# A helical minibinder against an eL30-like ribosomal protein domain

Our target was a eukaryotic protein containing a ribosomal protein eL8/eL30/eS12/Gadd45 domain. Its binding site combined a hydrophobic loop and a neighboring strand with exposed backbone groups and a positively charged edge.

Here is the target sequence: MAPKKSTKTTDSINAKLALTIKSGKVTLGYKSTLKTLRSGKAKLVIIAGNTPPLRKSELEYYSMLAKCAVHHFSGNNIELGTACGKLFMCSTMAILDAGDSDILSTNVS

And here is the starting 72-residue minibinder: SERERNEIYLINDIRKLVREIKGLSEEEKRKRREYIEMILNEIIDEIELMDENSAEYREAMRLYERAKRELQ

Predicted starting complex, target first:
Amino acid sequence: MAPKKSTKTTDSINAKLALTIKSGKVTLGYKSTLKTLRSGKAKLVIIAGNTPPLRKSELEYYSMLAKCAVHHFSGNNIELGTACGKLFMCSTMAILDAGDSDILSTNVS
Amino acid sequence: SERERNEIYLINDIRKLVREIKGLSEEEKRKRREYIEMILNEIIDEIELMDENSAEYREAMRLYERAKRELQ
């Protein structure tokens, strides 16, 4: 059993997201993320906690087909936008290039 | 409800975005265009979750279209 206290990975995700936005390449939005998954360019998909179940299921399905990791952000779309460095609210994000961040080397992949 | 509160938050945020774009010089609009367009993509994805027959949907769509016009 992985330690229940391993929430530290979630606590550190905000810093990794901010660095990814600054130094890497991302796309925002549910539809843009689906397109990125279909083209095979997505390395990680981030889904906000209040994302409607139908959209979440579709994102999970296409991520599975693309062999792309999914991270379920513990906060809502407002909190995810804040974590990304004061972006507008964000329900779905795809990371194409992690840049200087180690976000792709976490337990999400 | 949480969804209704999120819709109110969205509409208020679009209003803020419209005001911000109106305050930008033409040079600043050009520099920020790609970033603002990514935000507009997020906005329309959120609007599409709303009831197309609701007053909230119509208001959000009007604000979205206004933001696009101001960016042009």

Two binder helices met this site. L10 and D13 from helix 1, with I39 and I43 from helix 2, surrounded target F88. Farther along helix 2, D45 and E48 paired with target K31, and L49 lay against target P52 and R55.

All the structures and outcomes I describe came from a prediction model, not from measurement, and real binding may differ. Each step made one or two substitutions in the best design so far, which I will call the incumbent.

## The helices around target F88

Step 1 was I43V, and for this variant predicted binding to the target improved. Isoleucine on helix 2 had rested against target F88, and valine, one carbon smaller, did the same. Nearby, binder E46 gained a hydrogen bond to target N77, so the smaller side chain may have let the helix settle differently. This variant became the incumbent.

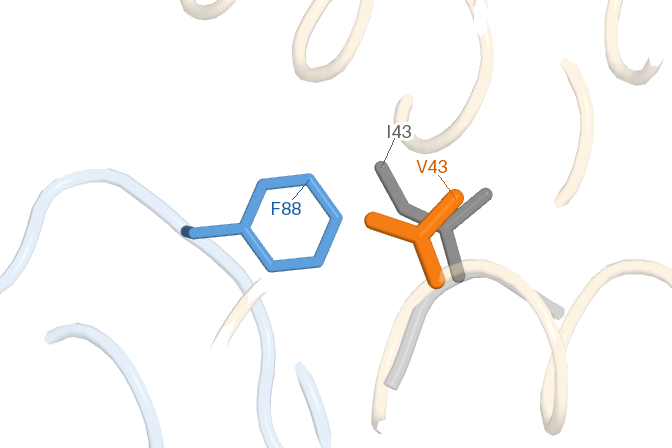
I43V beside target F88, with the old side chain in gray, the new one in orange and the target residue in blue. Each close-up shows one of several predicted models, with close polar atoms joined by dashes; only those that persist from model to model count as bonds in the text.

Given I39K in step 2, the variant was expected to fall far short of the incumbent in binding. I39 had touched target F88 from helix 2, and with lysine there the model found no reliable placement for the binder. Burying a charge beside that aromatic ring was probably costly, and I39 stayed.

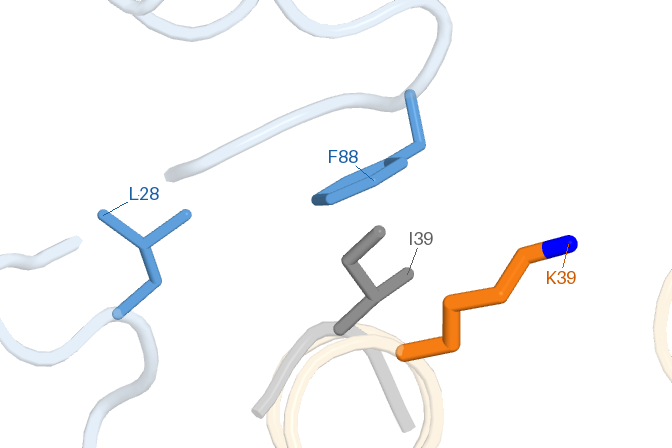
I39K, shown with target L28 and F88.

When I39R was modeled in step 3, the complex was greatly destabilized. Arginine can stack on aromatic rings, yet here the isoleucine's contact with target F88 gave way to an uncertain binding mode. As with lysine, I infer that a long, charged side chain suited this greasy spot poorly.

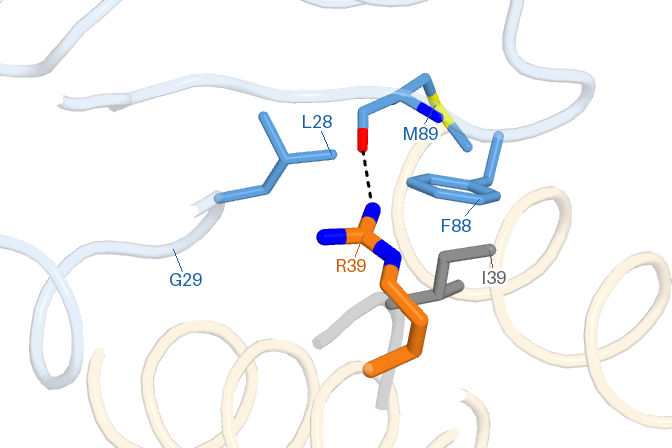
I39R among target L28, G29, F88 and M89.

Step 4 combined I14W and I39E, and predicted binding deteriorated sharply. I14 on helix 1 had only grazed target F88, while I39 had leaned on it; the variant had no dependable pose. A charge at position 39 may again have been responsible, although the bulky tryptophan could have contributed.

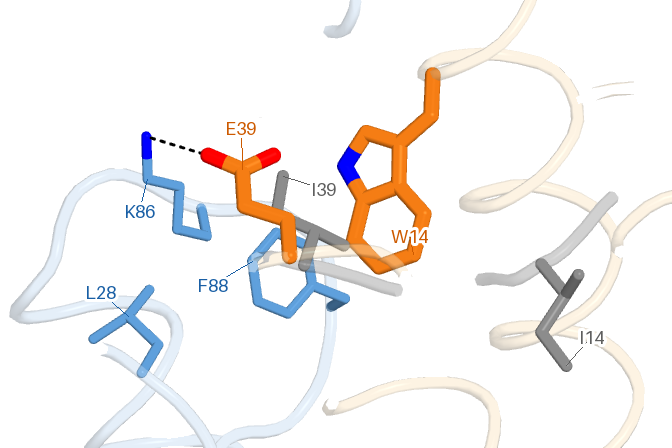
I14W and I39E near target L28, K86 and F88.

## Polar side chains around the hydrophobic patch

With E2N and E46Y, the step 5 variant was expected to bind far less well than the incumbent. Binder E2 had made no lasting contact, whereas E46 had hydrogen-bonded to target N77 and S91 and lain against M89. The model could not place the variant with confidence. Losing those hydrogen bonds seems the likelier cause, though the substitutions were not separated.

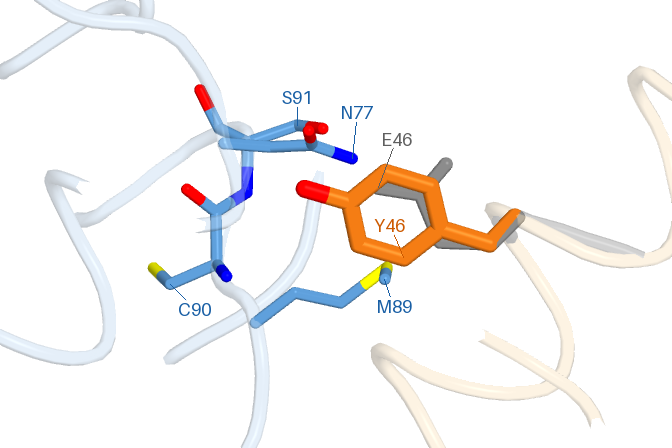
E46Y laid onto the earlier design's pose, with target N77, M89, C90 and S91.

When Y35A and E48Y were modeled in step 6, the complex was strongly destabilized, leaving no clear arrangement. Binder Y35 had touched target L87 in the starting design but had no steady partner in the incumbent. E48 had formed a salt bridge with target K31, which neutral tyrosine cannot reproduce. That loss may have mattered, as may the removal of the ring at position 35.

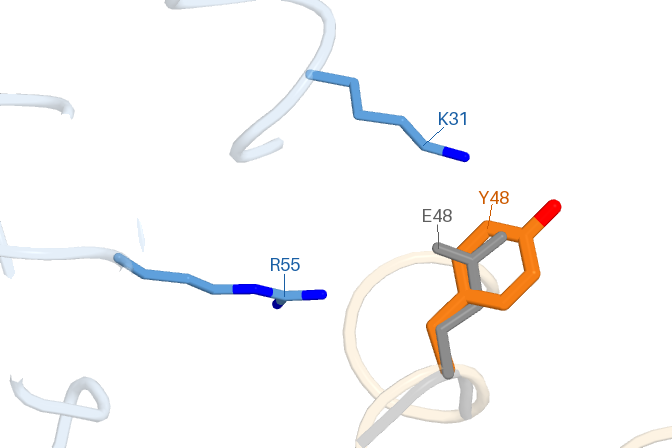
E48Y laid onto the earlier design's pose, beside target K31 and R55.

For D13L, in step 7, computed binding became much worse. Leucine looks like a natural partner for target F88, and it did contact the ring from helix 1, just as aspartate had. Elsewhere, however, binder N6 lost its hydrogen bond to target N77, and binder D45 lost both its packing on target K31 and its hydrogen bond to that residue's backbone. Perhaps the binder had shifted, paying for a local change across the interface.

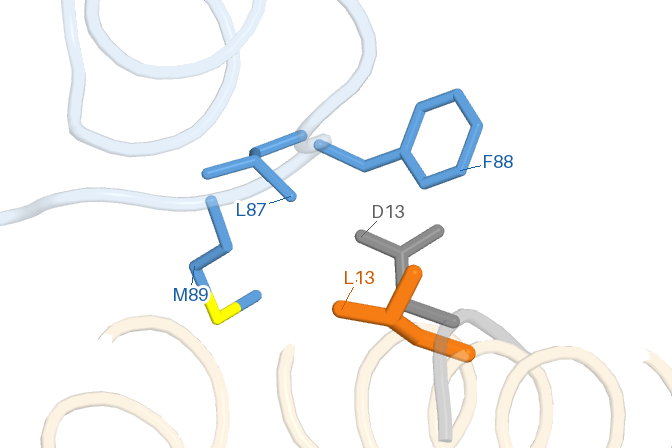
D13L with target L87, F88 and M89.

## The edge at target K31, P52 and R55

Given L49Y in step 8, the variant was expected to trail the incumbent in binding by a wide margin. Near the end of helix 2, leucine had nestled against target P52 and R55, whose ring and aliphatic stem offer nonpolar surface. With tyrosine, no trustworthy pose emerged. Its longer, rigid side chain may not have fitted that space.

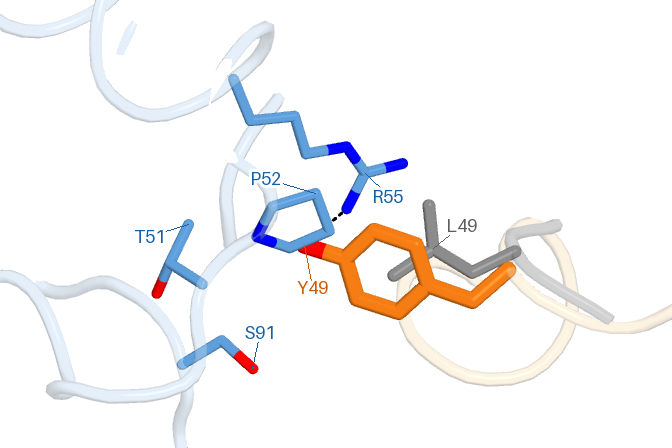
L49Y alongside target T51, P52, R55 and S91.

Step 9 brought M38D and D45W, and the modeled complex was severely destabilized. Binder M38 had covered target T27 and L28. D45 had hydrogen-bonded to the backbone of target Y30 and K31 while pairing with the K31 charge, a double role that tryptophan cannot fill. Either that loss or the new charge at position 38 could explain why the variant had no well-defined position.

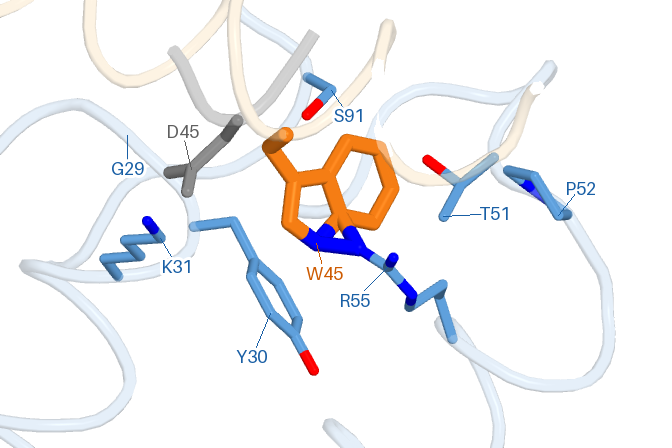
D45W and its target neighbors, including Y30, K31, P52 and R55.

For the N6H and L49Y variant of step 10, predicted binding dropped steeply. Binder N6 had hydrogen-bonded to target N77, and L49 had sat on target P52 and R55, but the new pose was too uncertain to interpret. Since L49Y had done comparable damage alone, we learned little about histidine at position 6.

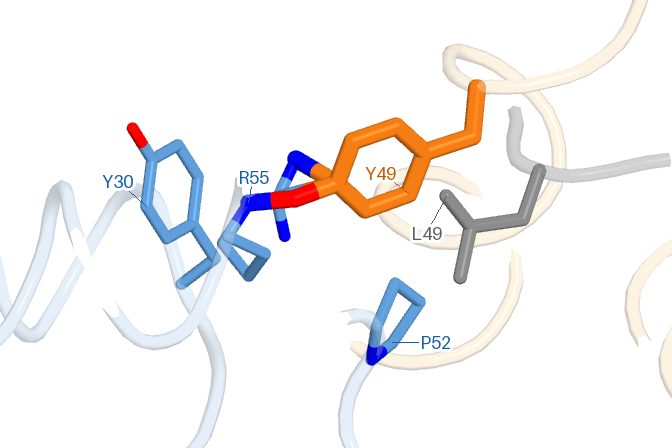
L49Y with target Y30, P52 and R55.

With D45L and L49W in step 11, expected binding fell far below the incumbent's, and the model settled on no convincing complex. Leucine removed the carboxylate that had engaged target Y30 and K31, while tryptophan put a large ring where L49 had met target P52 and R55. Both changes were plausible liabilities, and I cannot divide the blame.

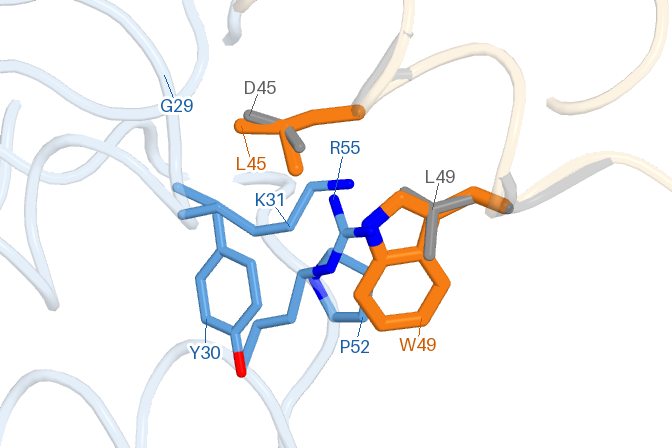
D45L and L49W laid onto the earlier design's pose, near target Y30, K31, P52 and R55.

When N6R and K16S were modeled in step 12, the complex was markedly destabilized. Binder position 6 exchanged its hydrogen bond to target N77 for one to the backbone of target N50, and position 16 had no regular contact before or after. Binder L17 and I39 gained packing on target L87, and E42 gained a hydrogen bond to target S91, but E46 also let go of target N77. The new contacts apparently did not make up for leaving that asparagine, so the incumbent still carried only I43V.

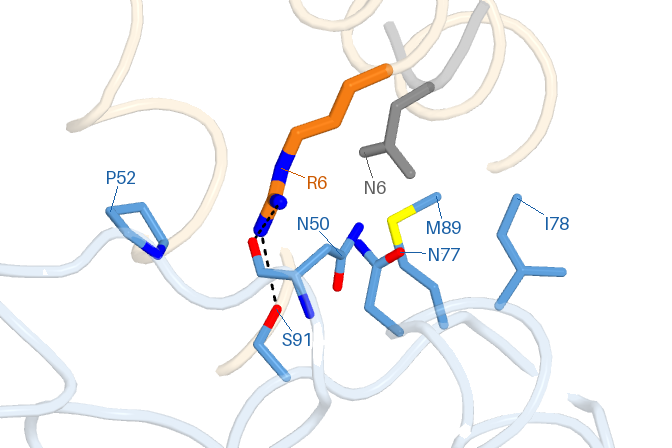
N6R amid target residues including N50, N77 and I78.

## Between target L28 and the F88–S91 loop

For E42Y, in step 13, binding was predicted to deteriorate greatly. In the middle of helix 2, glutamate had hydrogen-bonded to the backbone of target G29 and S91 and fitted against M89, C90 and S91. The tyrosine variant could not be positioned reliably, which suggests that this enclosed spot lacked room for an aromatic ring.

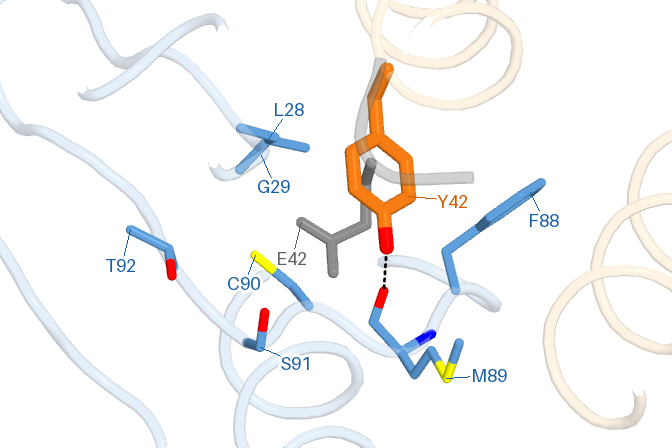
E42Y with target L28, G29 and the stretch from F88 to T92.

Given I39E and L49T in step 14, the variant was expected to bind much more weakly than the incumbent. It had no credible pose in which to look for the old contacts of I39 with target F88, or of L49 with target P52 and R55. The result matched the other charged replacements at position 39, so the effect of the smaller, more polar threonine remained unknown.

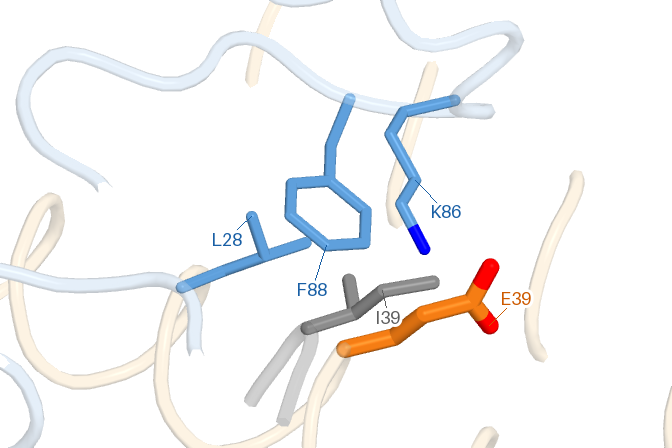
I39E next to target L28, K86 and F88.

When Y35M and E42I were modeled in step 15, the complex was stabilized. Neither residue at binder position 35 held a steady contact. Position 42 gave up its hydrogen bonds to the target backbone, and isoleucine packed against target L28, F88 and C90. Binder E46 gained contacts with target C90 and S91, including a hydrogen bond to the S91 backbone, although M38 lost its contact with target L28 and D45 its backbone hydrogen bond to target R55.

Removing a charge from nonpolar surroundings may have helped, with E46 taking over part of the polar work, but a contribution from Y35M cannot be excluded. Both substitutions joined I43V in the new incumbent.

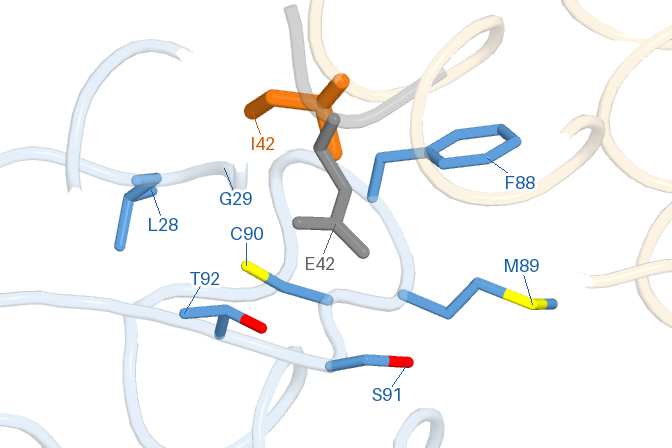
E42I among target residues including L28, F88, C90 and S91.

For the I39L and E46H variant of step 16, predicted binding worsened drastically, and the binder's placement became uncertain. I39 had supported target F88, while E46 had hydrogen-bonded to target N77 and S91 and lain along M89 and C90. Histidine probably could not reproduce that network. Still, leucine branches differently from isoleucine, and we cannot assume it was harmless.

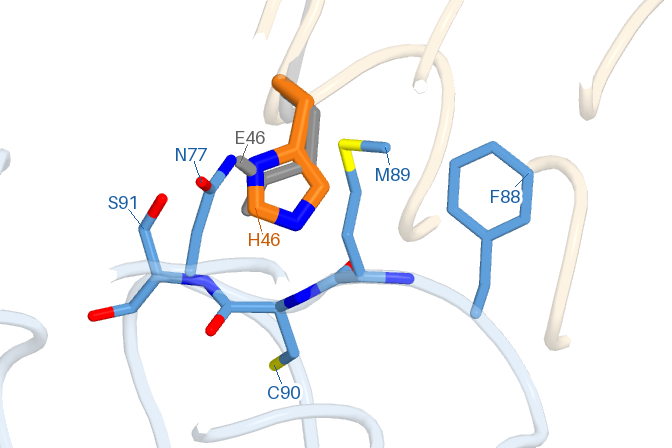
E46H laid onto the earlier design's pose, with target N77 and F88 through S91.

Given I14L and I42S in step 17, the variant was expected to roughly equal the incumbent in binding. Serine at position 42 kept the contact with target L28 but lost F88 and C90, while leucine at position 14 packed on target F88, which isoleucine had merely brushed. Binder Y9 picked up target M89, and M38 picked up target T27 and L28, whereas E46 lost its packing along the loop. These gains and losses may have canceled, and neither substitution was carried forward.

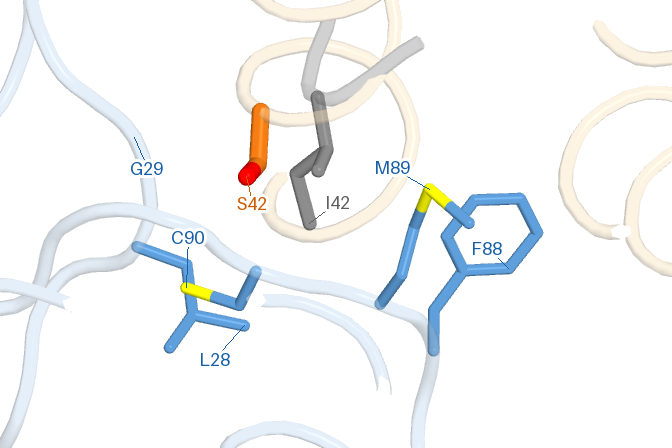
I42S with target L28, G29, F88, M89 and C90.

## The interface as a whole

The best design came from step 15 and carried Y35M, E42I and I43V. It was predicted to bind far better than the starting design, with a confidently modeled interface.

Here is its sequence: SERERNEIYLINDIRKLVREIKGLSEEEKRKRREMIEMILNIVIDEIELMDENSAEYREAMRLYERAKRELQ

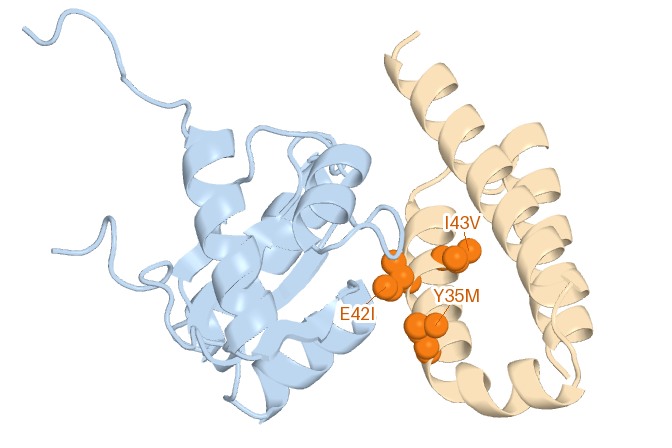
The whole final complex, with the target in pale blue, the binder in pale orange and the side chains that differ from the start as orange spheres.

So what did this target want from a binder? The predictions favored compact nonpolar side chains around target F88, supplied by binder L10, I39, I42 and V43, with Y9 on target I78 and L49 on target P52 and R55. Position 42 had some latitude, since serine was tolerated in company with I14L.

Around that core, they favored keeping specific polar partners: binder D45 for the backbone of target Y30 and K31, D45 and E48 for the K31 charge, E46 for target N77 and S91, and N6 for target N77. The evidence for these came from contacts and paired substitutions, so their individual importance remained uncertain.

The clearest things to avoid, according to the predictions, were a charge at binder position 39, a bulky aromatic ring at 42 or 49, and leucine in place of D13, even with a hydrophobic target residue right beside it.